Student: A phenylalanine sits among leucines on a helix of our target, the human splicing factor SRSF11. What would an antibody Fv need to recognize such a surface?

The target sequence is: EVIQVTNVSPSASSEQMRTLFGFLGKIDELRLFPPDDSPLPVSSRVCFVKFHDPDSAVVAQHLTNTVFVDRALIVVPYAEG

The starting antibody is: VH: QVQLVESGGGVVQPGRSLRLSCAASGFTFSHYAMHWVRQAPGKGLEWVAIISFRGSNEWYADSVKGRFTISRDNSKNTLYLQMNGLRAEDTAVYYCAKDQYMSAFDYWGQGTLVTVSS VL: EIVLTQSPDFQSVTPKEKVTITCRASQSIGSWLHWYQQKPDQSPKLLIKYASRSISGVPSRFSGSGSGTDFTLTINSLEAEDAAAYYCHQYYRYPWTFGPGTKVDIK

Structure prediction before any mutation:
């Protein structure tokens, strides 16, 4: 039910990510690293999305190689551990 | 039919406050991010603020940050803009605009005029 | 902040002639460029999204092209009702910005 999204543009916000993945199902939690208000200069961000329905997490992996903002996303399952 | 109707504009003195409302109908308001965009008389368009569909995230243009607050009430299908510390340069027609899933502003209201003058 | 410029600022055009409006971005924005029409005393209306995608209900005489930094809106055969201001808009990176506008009048 949790995915890891990498290669996220440093210009992408948590709201943009929540809107995109919210299309695939109800989101219980979303975290973007570094967060929206971080002063750190980074070349990319990582986003974690927890879906209410695990099936949404399976469907979301089909967004791998989808260009969002300026680069292709990489969407893989994430096991909490 | 999507409709967005702004209200609450008027003439106010510098330093005062004003609250704008935008009544939405014809779509499921709670499913979309919403924006305020303004246009000074005879000038171009300037994005002012965005609020997420749940109202949990808000972003502001630097020119209004700290003075304006965007909010929404999804039970009333209404978007708000609280404008504090108004300045002459805030004089504009204020439009509410519907976000088409992080792409474009697909529907706009008719606008409400805010005039800040002494 | 990404700055958009438009050219020309103003043009007066004979009906049925072709109108070309350009928009230039200060850095690459891919295809995240939209066009809006604002007729006198009206609110803006979305014409073209993602540089070239048509919008239902918009006449086919309106088309868009470009990517990266250089974008063009074309009106193939100008009609009287097309007299308006036209704005480009980038939705690539916060803060989202508009071009200064191009006014098109009927000669």

Tutor: That residue is target F23; numbering runs sequentially along each chain, not by an antibody scheme. All structures and binding effects here are computed rather than measured, and may be mistaken. The starting antibody, our running best for now, has no reliable predicted placement on the target.

Student: What happens with heavy-chain R to Q at position 54 and Y to Q at position 101?

Tutor: This mutant ranks just as poorly as the start. With glutamines in CDR-H2 and CDR-H3, the placement remains uncertain, so there are no contacts to interpret. Neither replacement is kept.

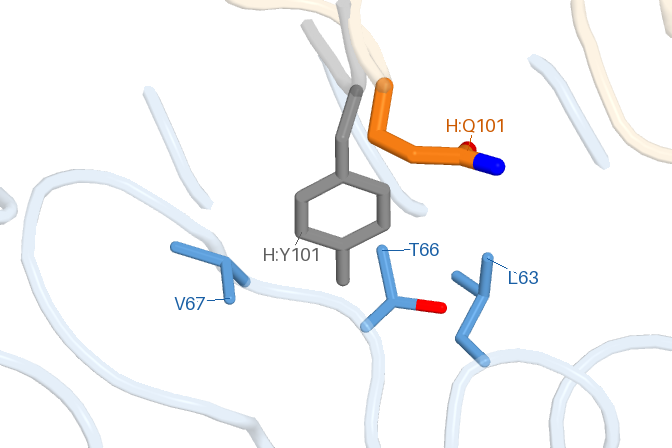
Heavy-chain Y to Q at position 101, with the old binder overlaid on the new pose: old side chain gray, new orange, and target L63, T66 and V67 blue. In every panel, a dashed line is a polar contact in that particular model; the text counts only contacts that most of the models share.

Student: And heavy-chain W to S at position 59, with light-chain W to Y at position 96?

Tutor: It ranks no better. Shrinking these tryptophans in CDR-H2 and CDR-L3 still yields no trustworthy complex, and the start remains the running best.

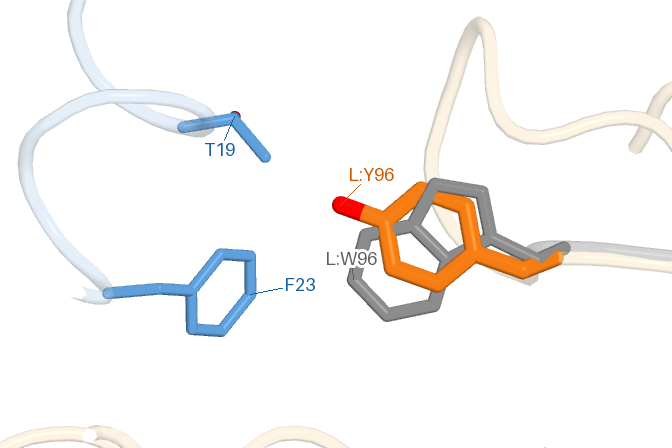
Light-chain W to Y at position 96 near target T19 and F23, with the old binder overlaid on the new pose.

Student: What about heavy-chain H to Y at position 31 and A to G at position 104?

Tutor: This is a far better predicted binder and becomes the running best. The antibody now has a defined placement, where Y31 in CDR-H1 lies against target H62 and hydrogen-bonds to it. G104 in CDR-H3 makes no consistent contact, though glycine might let the loop adopt a more suitable shape. The replacements arrive together, so neither earns the credit alone.

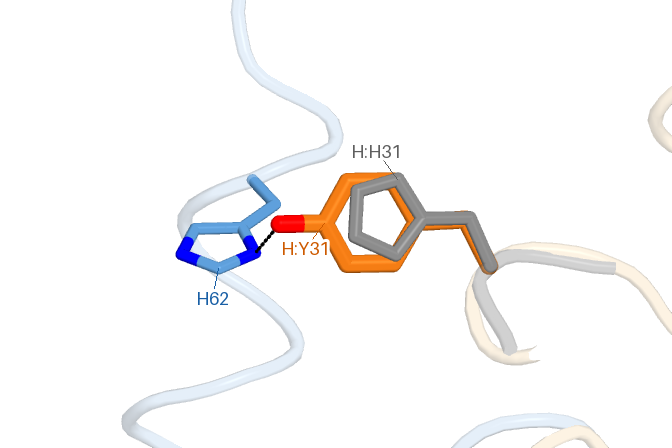
Heavy-chain H to Y at position 31 beside target H62, with the old binder overlaid on the new pose.

Student: How about heavy-chain K to E at position 65, plus light-chain I to F at position 55 and R to K at position 93?

Tutor: The set is predicted to be neutral and is not kept. Heavy-chain 65 in the framework and light-chain 55 in CDR-L2 have no lasting contact before or after. In CDR-L3, R93 forms a salt bridge with target E15, whereas lysine only grazes it. Elsewhere, light-chain R53 settles against target V69, while heavy-chain Y31 stops resting on target H62, so gains and losses may cancel.

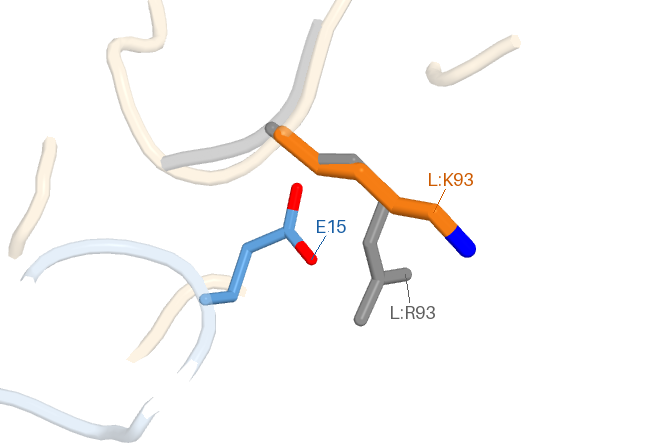
Light-chain R to K at position 93 beside target E15.

Student: Suppose light-chain R to K at position 93 comes with heavy-chain Y to W at position 31?

Tutor: The ranking is about level, so the running best stands. Tryptophan loses the tyrosine's contacts with target H62, and lysine touches target E15 without the salt bridge. This suggests that neither interaction is essential.

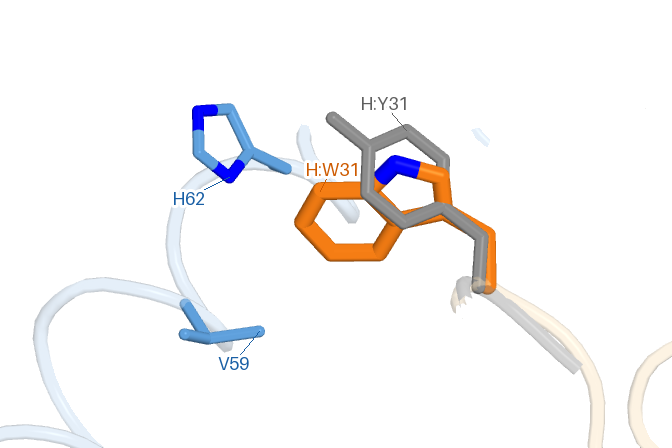
Heavy-chain Y to W at position 31 near target V59 and H62.

Student: What does light-chain I to F at position 55 do alone?

Tutor: It is expected to make little difference and is left behind. Neither side chain engages the target. Elsewhere, heavy-chain S56 and N57 gain hydrogen bonds to target K26, and heavy-chain W59 meets target F23, while heavy-chain Y31 loses its packing against target H62. Added contacts need not mean a better rank.

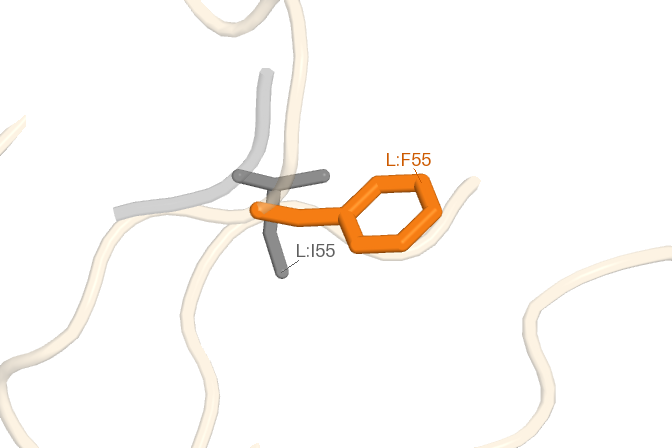
Light-chain I to F at position 55, with no target residue near enough to draw.

Student: And heavy-chain Y to R at position 31, with light-chain R to Q at position 53?

Tutor: This mutant ranks better, and both replacements enter the running best. Yet heavy-chain R31 only brushes target H62, losing the tyrosine's hydrogen bond. In CDR-L2, Q53 gives up the arginine's hydrogen bond to the target V69 backbone and merely skims V69 and D70. The contacts do not explain the gain.

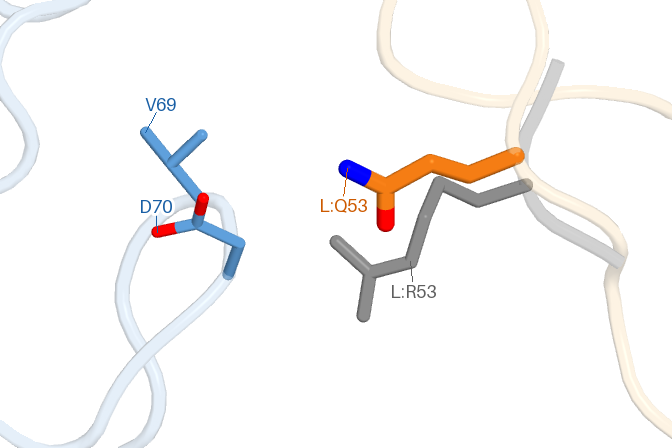
Light-chain R to Q at position 53 near target V69 and D70.

Student: What comes of heavy-chain S to N at position 56 and light-chain Q to R at position 53?

Tutor: Together they are predicted to be neutral, so neither is retained. In CDR-H2, serine hardly reaches target L24 and G25, while the longer asparagine hydrogen-bonds to the L24 backbone and to target S56. Light-chain R53 regains its bond to target V69 and leans on it. Salt bridges link heavy-chain R54 to target D53 and light-chain R93 to target E15, and heavy-chain F53 takes over from Y101 against target L63. Why these gains bring no benefit is unclear.

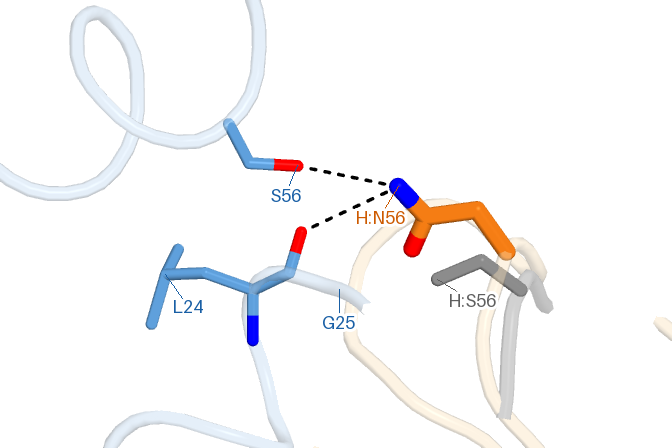
Heavy-chain S to N at position 56 near target L24, G25 and S56.

Student: Take heavy-chain S to N at position 56 and S to A at position 103, with light-chain R to K at position 93.

Tutor: That ranks about the same, leaving the running best unchanged. The asparagine hydrogen-bonds to target S56, position 103 in CDR-H3 has no stable contact either way, and lysine lies against target E15 as arginine does. Heavy-chain R54 pairs with target D53 and heavy-chain W59 meets target F23, but heavy-chain Y101 leaves target L63.

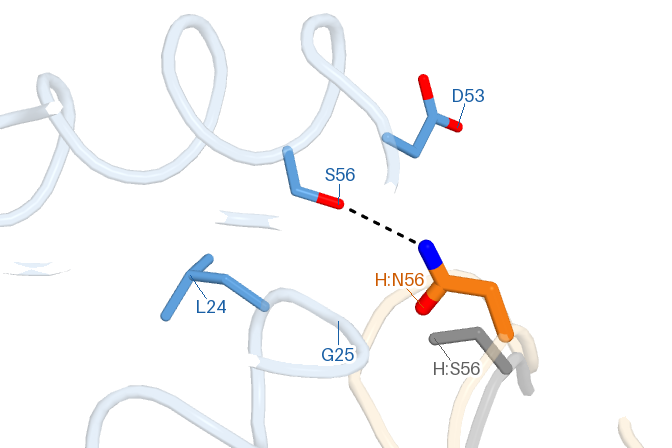
Heavy-chain S to N at position 56 with target L24, G25, D53 and S56.

Student: How does heavy-chain S to A at position 103 fare with light-chain Q to R at position 53?

Tutor: The pair is expected neither to help nor to hurt, and is set aside. Alanine, like serine, stays out of regular contact. Arginine restores the hydrogen bond to the target V69 backbone, which apparently is not enough.

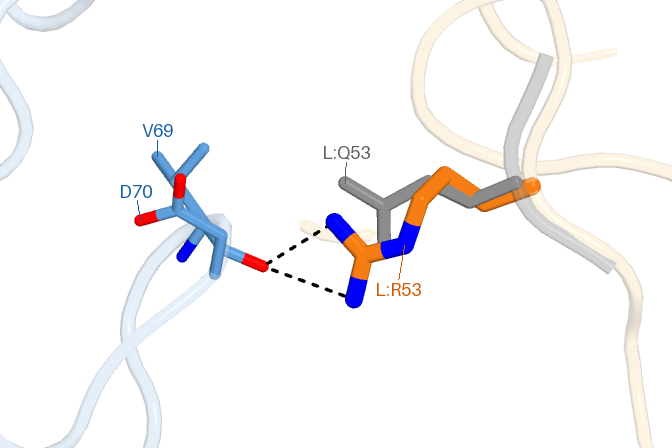
Light-chain Q to R at position 53 beside target V69 and D70.

Student: And heavy-chain S to N at position 56, with light-chain Q to R at position 53 and I to F at position 55?

Tutor: This is a comparable predicted binder, so the running best holds. Asparagine again bonds to target L24 and S56, arginine engages target V69, and heavy-chain F53 replaces Y101 against target L63. The new phenylalanine finds no steady partner, consistent with its neutrality alone.

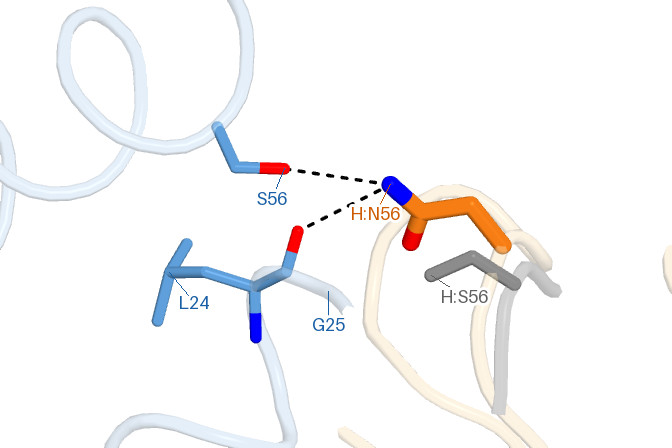
Heavy-chain S to N at position 56 alongside target L24, G25 and S56.

Student: What about heavy-chain S to N at position 56 and S to A at position 103, with light-chain Q to R at position 53?

Tutor: It ranks slightly better and becomes the running best. Heavy-chain N56 and light-chain R53 turn glancing contacts into hydrogen bonds with the backbones of target L24 and V69, respectively, and the arginine also rests on V69. Heavy-chain A103 has no regular partner, and heavy-chain Y101 leaves target L63. Each pairing of these replacements appears in a neutral mutant, so the small gain may need all three, though the contacts do not show why.

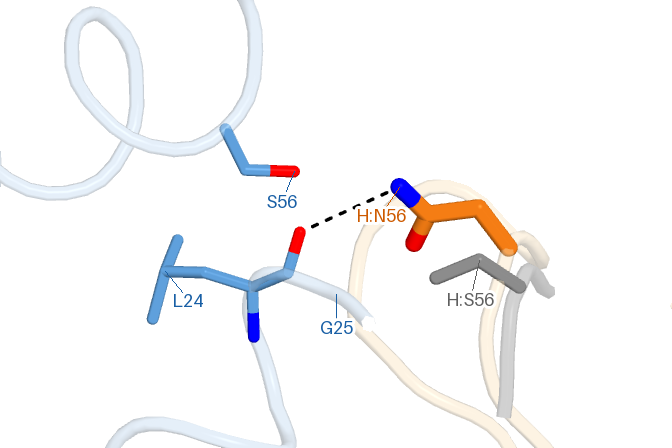
Heavy-chain S to N at position 56 shown with target L24, G25 and S56.

Student: What happens with heavy-chain M to H at position 102?

Tutor: It is predicted to be strongly deleterious and is dropped. M102 in CDR-H3 nestles among target Q16, T19, L20, F23 and F68; with histidine, the antibody has no reliable placement. Flexible, nonpolar methionine probably fits this largely hydrophobic patch in a way that a rigid, polar ring cannot.

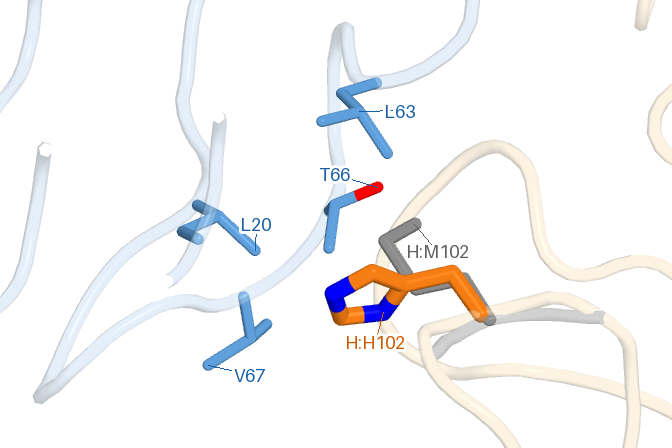
Heavy-chain M to H at position 102 near target L20, L63, T66 and V67, with the old binder overlaid on the new pose.

Student: And heavy-chain A to M at position 33, with light-chain Y to I at position 91?

Tutor: This mutant ranks far worse and is not kept. In CDR-H1, both alanine and methionine contact target F23. In CDR-L3, tyrosine lightly touches target Q16, T19 and F23, but isoleucine only Q16. Heavy-chain F53, N56 and N57 lose contacts with target F23, L24 and G25, respectively, although heavy-chain S52, R54 and Y101 gain others with target F23, D53 and L63. The bulkier methionine may unsettle the fit around F23, but the light-chain replacement could also be responsible.

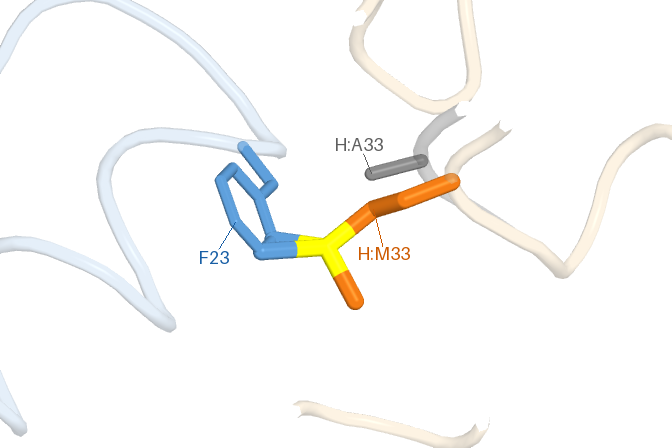
Heavy-chain A to M at position 33 beside target F23.

Student: Which design comes out on top?

Tutor: The one with heavy-chain R31, N56, A103 and G104, and the original light chain. It ranks far better than the start and has a confidently predicted interface.

Its sequence is: VH: QVQLVESGGGVVQPGRSLRLSCAASGFTFSRYAMHWVRQAPGKGLEWVAIISFRGNNEWYADSVKGRFTISRDNSKNTLYLQMNGLRAEDTAVYYCAKDQYMAGFDYWGQGTLVTVSS VL: EIVLTQSPDFQSVTPKEKVTITCRASQSIGSWLHWYQQKPDQSPKLLIKYASRSISGVPSRFSGSGSGTDFTLTINSLEAEDAAAYYCHQYYRYPWTFGPGTKVDIK

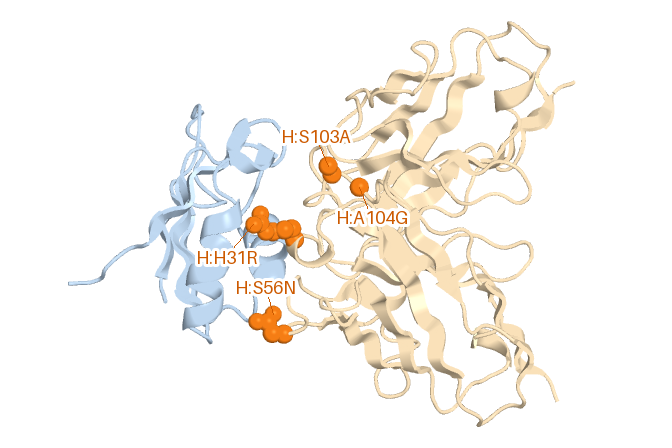
The final complex, with the target pale blue, the binder pale orange and side chains that differ from the start as orange spheres.

Student: So what does this target want from a binder?

Tutor: The predictions favor a close fit around target F23, supplied by heavy-chain A33, I50, S52, F53, D99 and M102. The clearest preference is for flexible, nonpolar methionine over histidine at heavy-chain 102. Aromatic side chains extend the interface: heavy-chain Y101 covers target L20 and T66, while light-chain W32, Y50, Y92 and W96 together cover target A12, Q16, T19, F68 and V69.

Polar side chains suit the exposed backbone, with heavy-chain N56 and N57 bonding to target L24 and G22, and light-chain R53 to target V69. Light-chain R93 pairs with target E15, although lysine seems tolerated. The predictions also favor keeping heavy-chain G104 and R31, though neither is tested alone. They argue against a polar ring at heavy-chain 102, against combining a bulkier heavy-chain 33 with loss of the light-chain 91 aromatic, and against judging a mutant by added contacts alone.